Antibody swaps against a bacterial RelE/ParE family toxin

The target is a type II toxin-antitoxin system toxin of the RelE/ParE family.

Target sequence: MLRWLDAALADLRAIKKYIAEENPDAARRVIASIRSETNILLNQSTIGRVGRIADTRELVMSQYPYIVAYRELNGEVQILAVVHTSRRWPEQLAKTKK

Starting antibody Fv, with VH and VL each numbered sequentially: VH: QVQLKQSGPGLVQPSQSLSITCTVSGFSKRSGIRHWVRQSPGKGLEWLGVIFRDGATVYNTPFTSRLSINKDNSKSQVFFKMNSLQSNDTAIYYCARYSSPYTAALGYWGQGTLVTVSA VL: DILLTQSPVILSVSPGERVSFSCRASQSVFQRLHWYQQRTNGSPRLLIKYASNLVDGIPSRFSGSGSGTDFTLSINSVESEDIADYYCQQVLYPPITFGAGTKLELK

Co-folded model of the target and the binder:
């Protein structure tokens, strides 16, 4: 099972809004690409590299400058953040529930 | 057609501050992400930092204590300031911008500002 | 930090020859590698994005290949206007880093 946490959904909305200001069709394609590539985690949750934050992994998007931070917790893959390749990486994923 | 134009001084005294303004023209008023890169004989091309559309910045670690990148809310301008210059800061300083909001490829570059720090 | 090592330092070739530029990363950068040309007194010019994607307006004699740690830029038939320095750049995550460059010269 794969679940997008609220903060990761907010990241997607911010990315979509930013791109759509110049190119609405590209915004849709980028968001669709991120979601599609992330679905690999349903079957291969260890495919991402070990993350910069403890107990997390990172899936590098093949076509666009984003990295998806995720973890596996209680048999569920949780998407924690979508981070632009040049942005400061979060020191902690405050979006994470106890 | 997008153009990046840089202004700022060429000669700087040791321990002084460097200020360069990068102005975008000929395109969207939505000045977006702006990277700063310098080029010197000793270290080649060296990434200094970036400012995003929302004002967030990321600086290369050696420069975090003396580098400040800001933008004008009236748009089209990004300001680069670096304090405490020494002779090894002599370089050509570039501003650069992504080709599109969905790539991380620097398709637009300023003309460069040669900065010489006197001995 | 991700180190990019370019080789050779200098390539000397005759017009019409094929040349290849090497860039090796200290860790995998996937396809997150770009190539730039810089002519004397000019600013860097983007040639190839994401290892292999030719930028619009760049002559088709340029091509890029590779993924992970080992990348190649090629010019099928060198022309005199191709005399320049060539740099690779990784964009996986900050600090963004460049290779030291390879100089292409005619001889």
């Amino acid at each position: 099972m794969l679940r997008w946490l609220d903060a990761a959904l907010a990241d997607l909305r911010a990315i979509k809004k930013y791109i759509a200001e110049e190119n609405p069709d590209a915004a849709r394609r980028v968001i669709a690409s991120i979601r599609s590539e992330t679905n690999i985690l349903l079957n291969q949750s260890t495919i991402g590299r070990v993350g910069r934050i403890a107990d997390t992994r990172e899936l590098v998007m093949s076509q666009y400058p984003y990295i998806v931070a995720y973890r596996e917790l209680n048999g569920e893959v949780q998407i924690l953040a979508v981070v632009h390749t040049s942005r400061r990486w979060p020191e902690q994923l405050a979006k994470t529930k106890k | 057609q997008v153009q990046l134009k840089q202004s700022g001084p060429g000669l700087v005294q040791p321990s002084q501050s460097l200020s360069i303004t990068c102005t975008v023209s000929g395109f969207s008023k939505r000045s977006g992400i702006r990277h700063w890169v310098r080029q010197s004989p000793g270290k080649g091309l060296e990434w200094l930092g970036v400012i995003f559309r929302d004002g967030a910045t990321v600086y290369n670690t050696p420069f975090t204590s003396r580098l400040s990148i800001n933008k004008d809310n009236s748009k089209s301008q990004v300001f680069f300031k670096m304090n405490s210059l020494q002779s090894n800061d002599t370089a050509i300083y570039y501003c650069a911008r992504y080709s599109s909001p969905y790539t991380a490829a620097l398709g637009y570059w300023g003309q460069g500002t040669l900065v010489t720090v006197s001995a | 930090d991700i180190l990019l090592t370019q080789s050779p330092v200098i390539l000397s070739v005759s017009p019409g020859e094929r040349v290849s530029f090497s860039c090796r990363a200290s860790q995998s950068v996937f396809q997150r590698l770009h190539w730039y040309q810089q002519r004397t007194n000019g600013s860097p010019r983007l040639l190839i994005k994401y290892a292999s994607n030719l930028v619009d307006g760049i002559p088709s004699r340029f091509s890029g290949s590779g993924s992970g740690t080992d990348f190649t830029l090629s010019i099928n038939s060198v022309e005199s206007e191709d005399i320049a320095d060539y740099y690779c750049q990784q964009v996986l995550y900050p600090p963004i880093t460049f290779g030291a460059g390879t100089k292409l010269e005619l001889k």

Every structure here, and every gain, loss or neutral effect, is a computational estimate rather than a measurement.

1. What does VL F30Q do in CDR-L1? Result: The swap is predicted to be highly damaging. The phenylalanine rests against target R49 and V60, and the mutant cannot be placed reliably on the target. A polar glutamine is probably a poor substitute for that broad, nonpolar ring. The starting design remains the parent sequence.

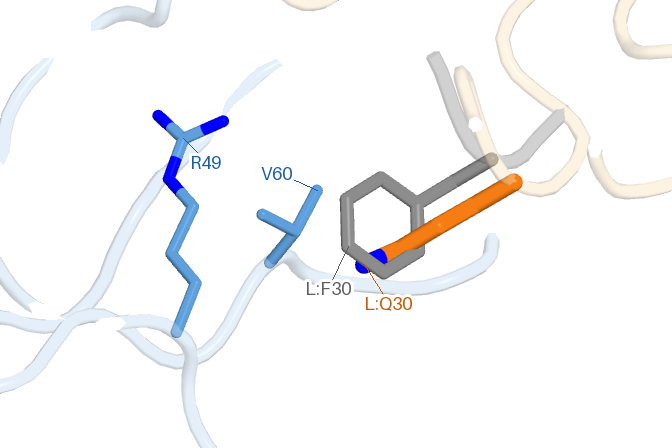
VL F30Q with target R49 and V60, showing the old side chain in gray, the new in orange and target residues in blue. Here and below, any dashes link polar atoms that lie close in one sampled model; the discussion ignores those that don't recur across predictions.

2. How does VH Y98F fare in CDR-H3? Result: It is predicted to weaken binding greatly, and is dropped. The tyrosine lies against target H84 and hydrogen-bonds to target S86. Phenylalanine lacks only the hydroxyl, which suggests that this bond matters, although the mutant's modelled position is too uncertain to confirm it.

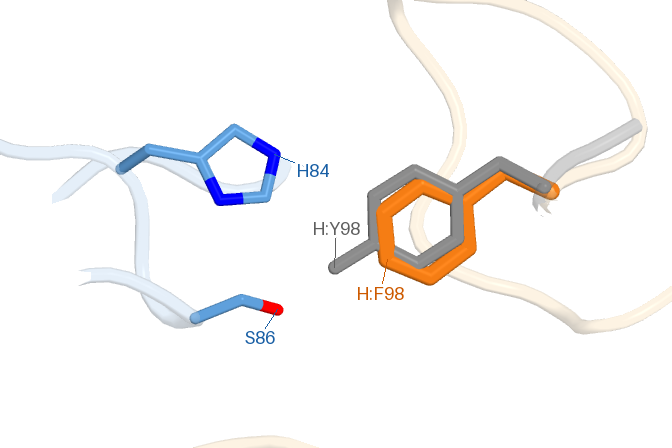
VH Y98F with target H84 and S86.

3. What follows from VL S28K in CDR-L1? Result: By the model, this mutant is far less likely to bind, so the parent sequence stays. The serine only grazes target R49, and no dependable arrangement emerges with lysine. A long, positive side chain may be repelled by that arginine.

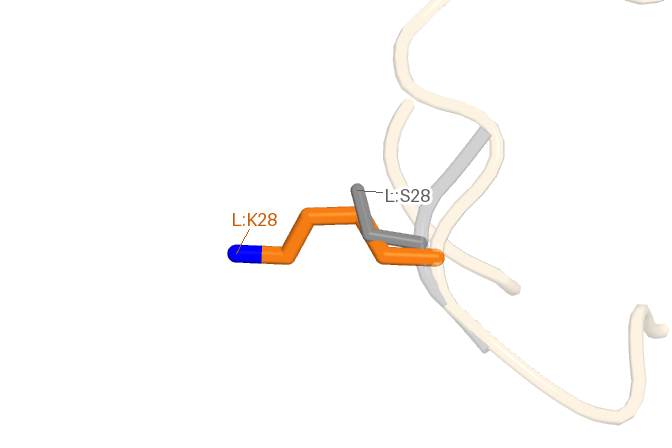
VL S28K, with no target residue near enough to be drawn.

4. What is the effect of VH R53H in CDR-H2? Result: It is predicted to be highly advantageous, and the mutant becomes the parent sequence. Histidine keeps the arginine's contact with target Y18 but gives up its salt bridge to target E21. VL R32 also loses contact with target P65 and Y66. These losses do not explain the gain; perhaps a compact, largely neutral ring sits more comfortably beside target Y18.

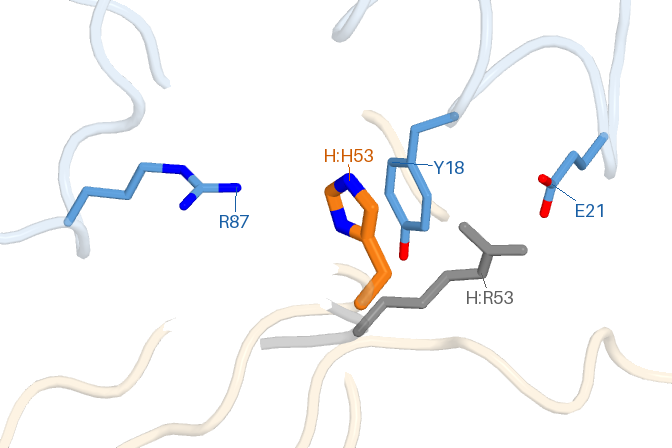
VH R53H with target Y18, E21 and R87.

5. What happens with VH F52L in CDR-H2? Result: The swap is predicted to weaken binding and is not kept. Phenylalanine spans target H84, S86 and R87, whereas leucine reaches only R87. VL R32 regains target P65 and Y66, but this apparently cannot make up for losing the ring's coverage.

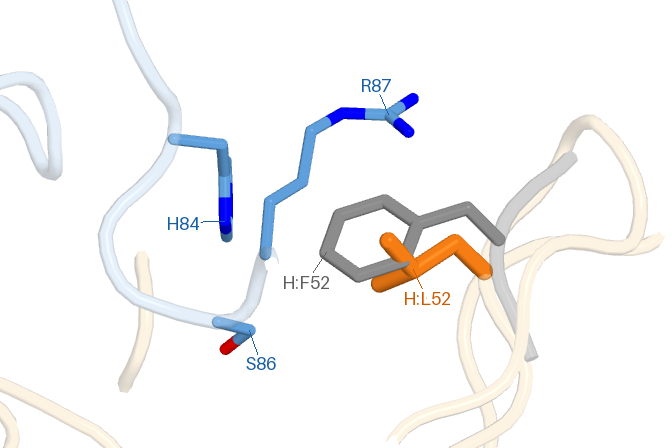
VH F52L with target H84, S86 and R87.

6. What comes of VH P101L in CDR-H3? Result: It is predicted to be tolerated, with no clear gain, so proline stays. Both residues nestle against target Y18, I19 and E22, and leucine's backbone adds a hydrogen bond to E22. Elsewhere, VL R32 gains contacts with target P65, Y66 and T85, while VL S28 loses a backbone bond to target R49. Either nonpolar side chain seems able to cover this helical patch.

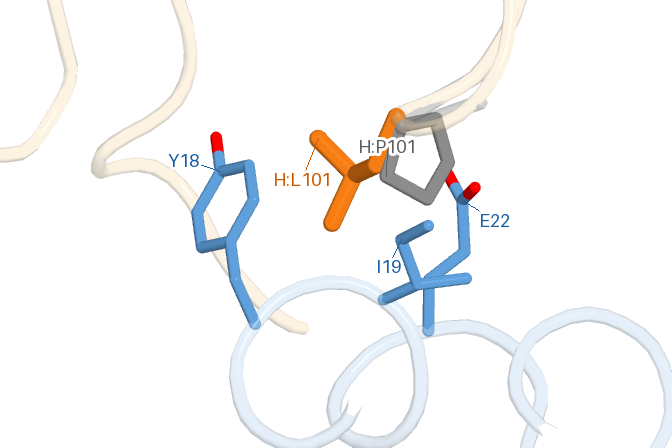
VH P101L with target Y18, I19 and E22.

7. How does the model respond to VH A56D in CDR-H2? Result: The swap is predicted to strengthen binding and joins VH R53H in the parent sequence. Alanine hardly reaches target R87, but aspartate forms a salt bridge with it, as VH D54 does. Charge pairing with this arginine-rich loop is the likely benefit, though VL R32 also recovers target P65 and Y66.

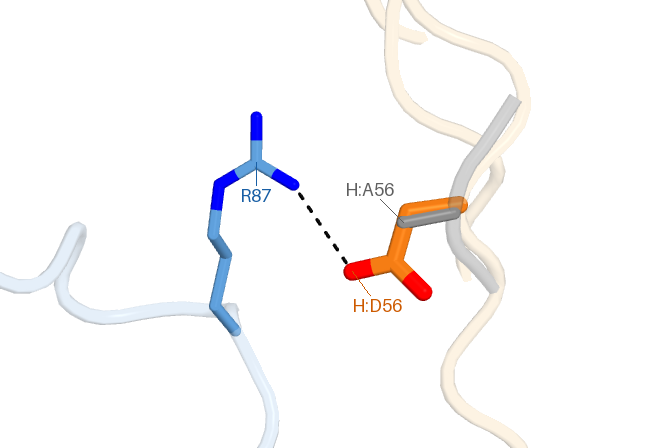
VH A56D with target R87.

8. What does VH F52L do with VH D56 present? Result: The mutant is again less likely to bind, by the model, and is set aside. Leucine holds on to target R87 but loses H84 and S86. VH V58 also parts from target R88, and VL Y93 loses a hydrogen bond to target E58. The same outcome in two backgrounds supports a need for the aromatic ring.

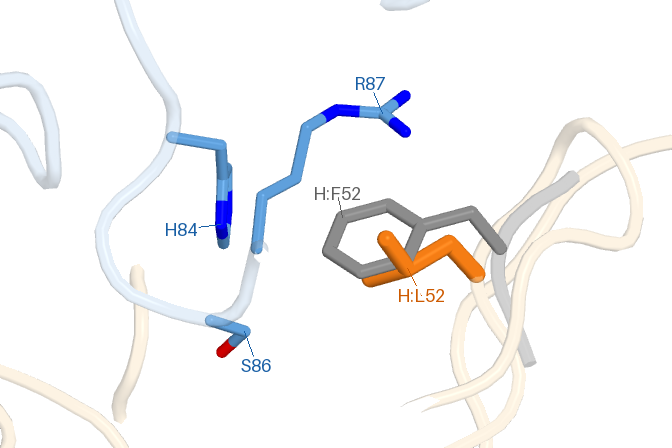
VH F52L with target H84, S86 and R87.

9. How does VH V58D fare in CDR-H2? Result: It is predicted to be severely damaging, and valine stays. Valine leans on target R87 and R88. Aspartate leaves R87 but touches R88, forming a salt bridge and a bond to its backbone. VL P94 gains target R87, while VL R32 loses target P65 and Y66. The contacts do not readily explain so large a setback; a third acid beside VH D54 and D56 may crowd too much negative charge together.

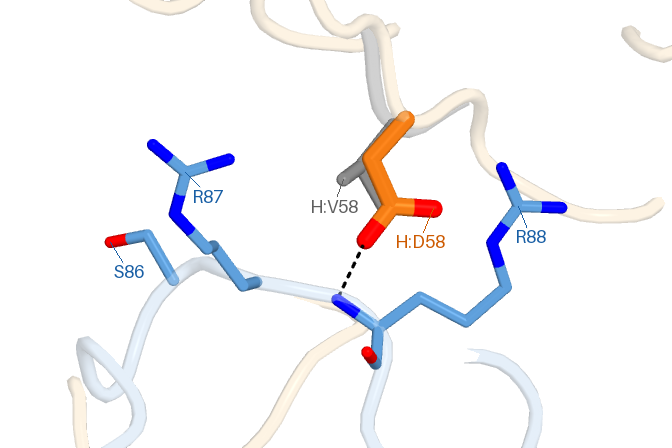
VH V58D with target S86, R87 and R88.

10. What follows from VL R32Q in CDR-L1? Result: By the model, the mutant is more likely to bind, and it becomes the parent sequence. Glutamine keeps the arginine's hydrogen bonds to the backbone of target M61 and Y64, gives up target P65, Y66 and T85, and gains target V60. VL Q31 now meets target S62 and VL Y50 meets target Q63 and Y64, although VL Y93 loses its bond to target E58. The shorter, neutral side chain may let VL settle closer to this loop.

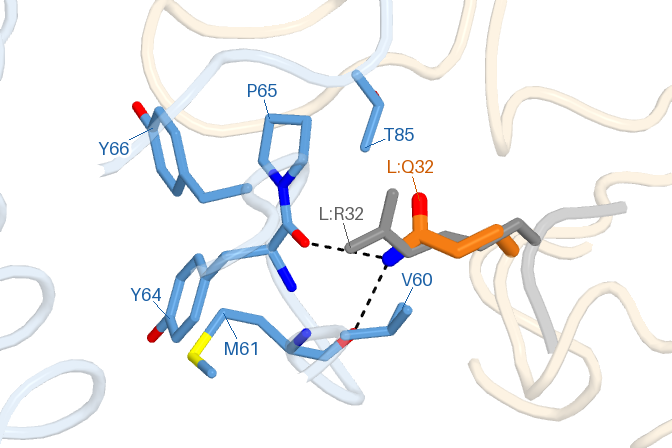
VL R32Q with target V60, M61, Y64, P65, Y66 and T85.

11. What is the effect of VH V58T? Result: Predicted binding is essentially unchanged, and the swap is not adopted. In this parent sequence valine touches target R87; threonine instead touches target R88 and hydrogen-bonds to its backbone. Aspartate makes that bond too, so threonine's better showing probably reflects its lack of charge or its valine-like shape.

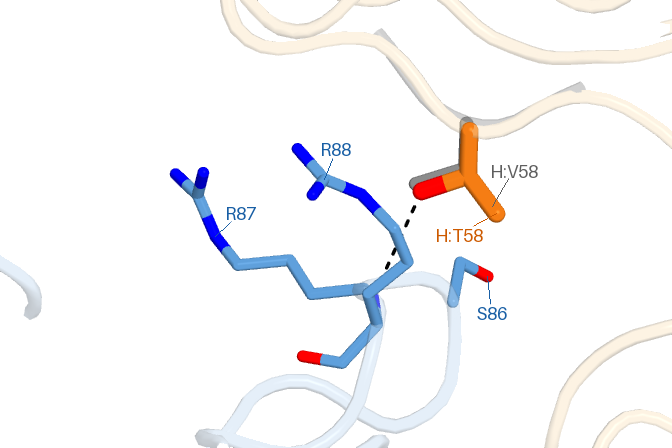
VH V58T with target S86, R87 and R88.

12. What happens with VH Y98E? Result: The swap is predicted to weaken binding sharply and is discarded. Glutamate only brushes target H84 and loses the tyrosine's hydrogen bond to target S86. VL L92 picks up target I67, while VL Q31 loses target S62. Together with the phenylalanine mutant, this suggests that the site needs a hydroxyl held in place by a ring.

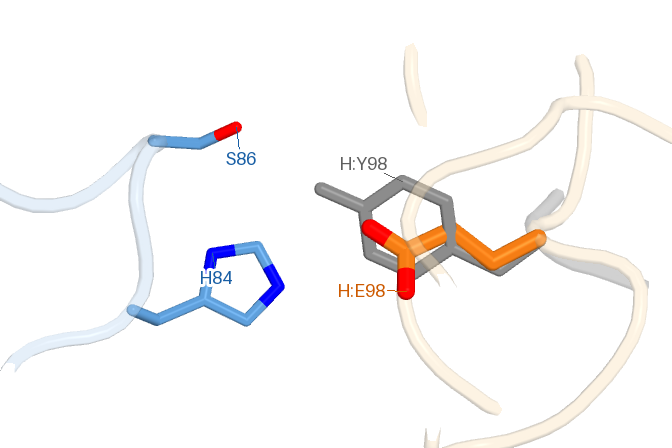
VH Y98E with target H84 and S86.

13. What does VL L92V do in CDR-L3? Result: It is predicted to be tolerated but brings no advantage, so leucine remains. Both side chains sit against target V60, and this small hydrophobic contact appears not to need leucine's extra length.

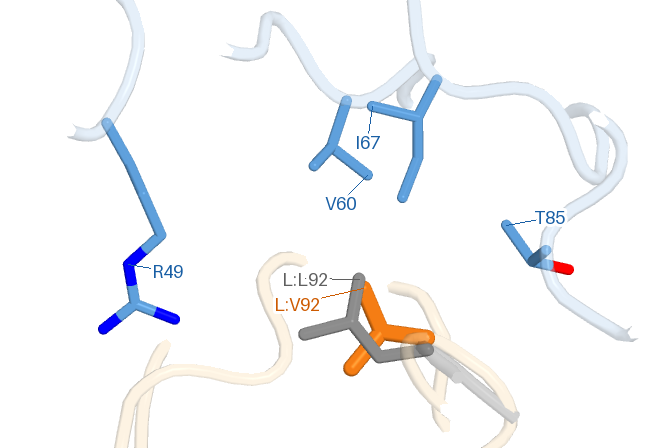
VL L92V with target R49, V60, I67 and T85.

14. What comes of VH Y102M in CDR-H3? Result: The mutant is about as likely to bind as the parent sequence, by the model, and is not carried forward. Tyrosine covers target I19, A26, V30 and Y64. Methionine keeps all but I19, and VH R97 gains a salt bridge to target E22. Nonpolar bulk seems to matter more here than an aromatic ring.

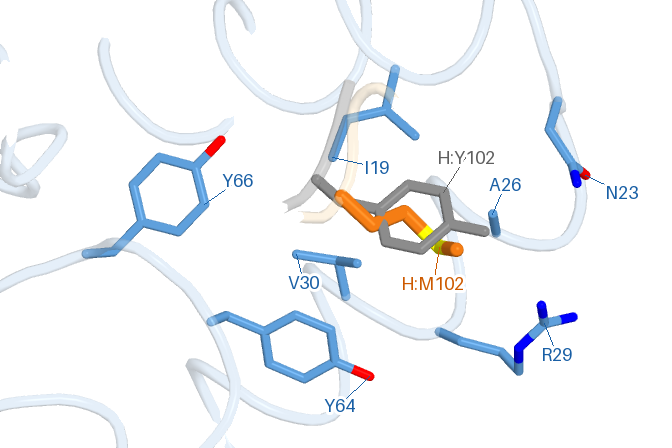
VH Y102M with target I19, N23, A26, R29, V30, Y64 and Y66.

15. How does VL S28N fare? Result: Its predicted effect is neutral, and serine stays. Like serine, asparagine only skims target R49; elsewhere, VH R97 gains a salt bridge to target E22. This fits the idea that lysine's trouble comes from its charge or length.

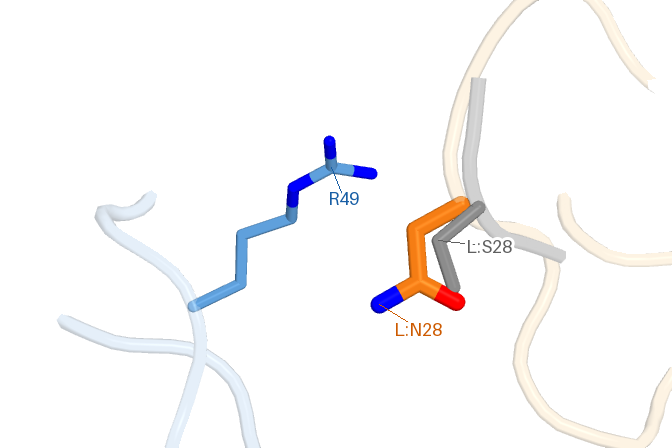
VL S28N with target R49.

The best design overall carries VH R53H + VH A56D + VL R32Q. By the model it is far more likely to bind than the starting design, and its interface is predicted with confidence.

Final sequence: VH: QVQLKQSGPGLVQPSQSLSITCTVSGFSKRSGIRHWVRQSPGKGLEWLGVIFHDGDTVYNTPFTSRLSINKDNSKSQVFFKMNSLQSNDTAIYYCARYSSPYTAALGYWGQGTLVTVSA VL: DILLTQSPVILSVSPGERVSFSCRASQSVFQQLHWYQQRTNGSPRLLIKYASNLVDGIPSRFSGSGSGTDFTLSINSVESEDIADYYCQQVLYPPITFGAGTKLELK

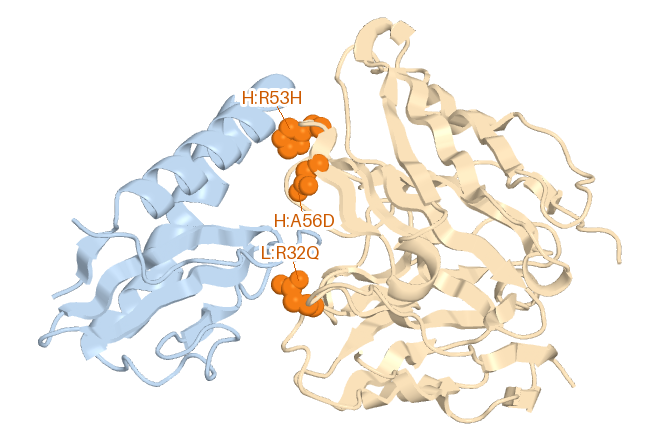
The final complex, with the target in pale blue, the binder in pale orange and side chains that differ from the start as orange spheres.

Along the target loop from H84 to R88, the predictions favor two aromatic side chains and well-placed negative charge. VH 98 needs tyrosine to meet H84 and bond to S86, and VH 52 needs a ring broad enough to span H84 to R87. Aspartates at VH 54 and 56 pair with target R87, the latter also with R88, while VH 58 is best left uncharged, as valine or threonine.

On the target's helices, the predictions favor histidine over arginine at VH 53, beside Y18, and nonpolar side chains at VH 101 and 102, where there is some freedom of shape. Around target V60 to Y64, they favor phenylalanine at VL 30, glutamine at VL 32 to bond with the backbone, and leucine or valine at VL 92.

The predictions argue against removing the rings at VL 30 or VH 52, replacing the tyrosine at VH 98, adding an acid at VH 58, or putting lysine at VL 28 near target R49. An extra salt bridge or hydrogen bond is not enough by itself to improve predicted binding.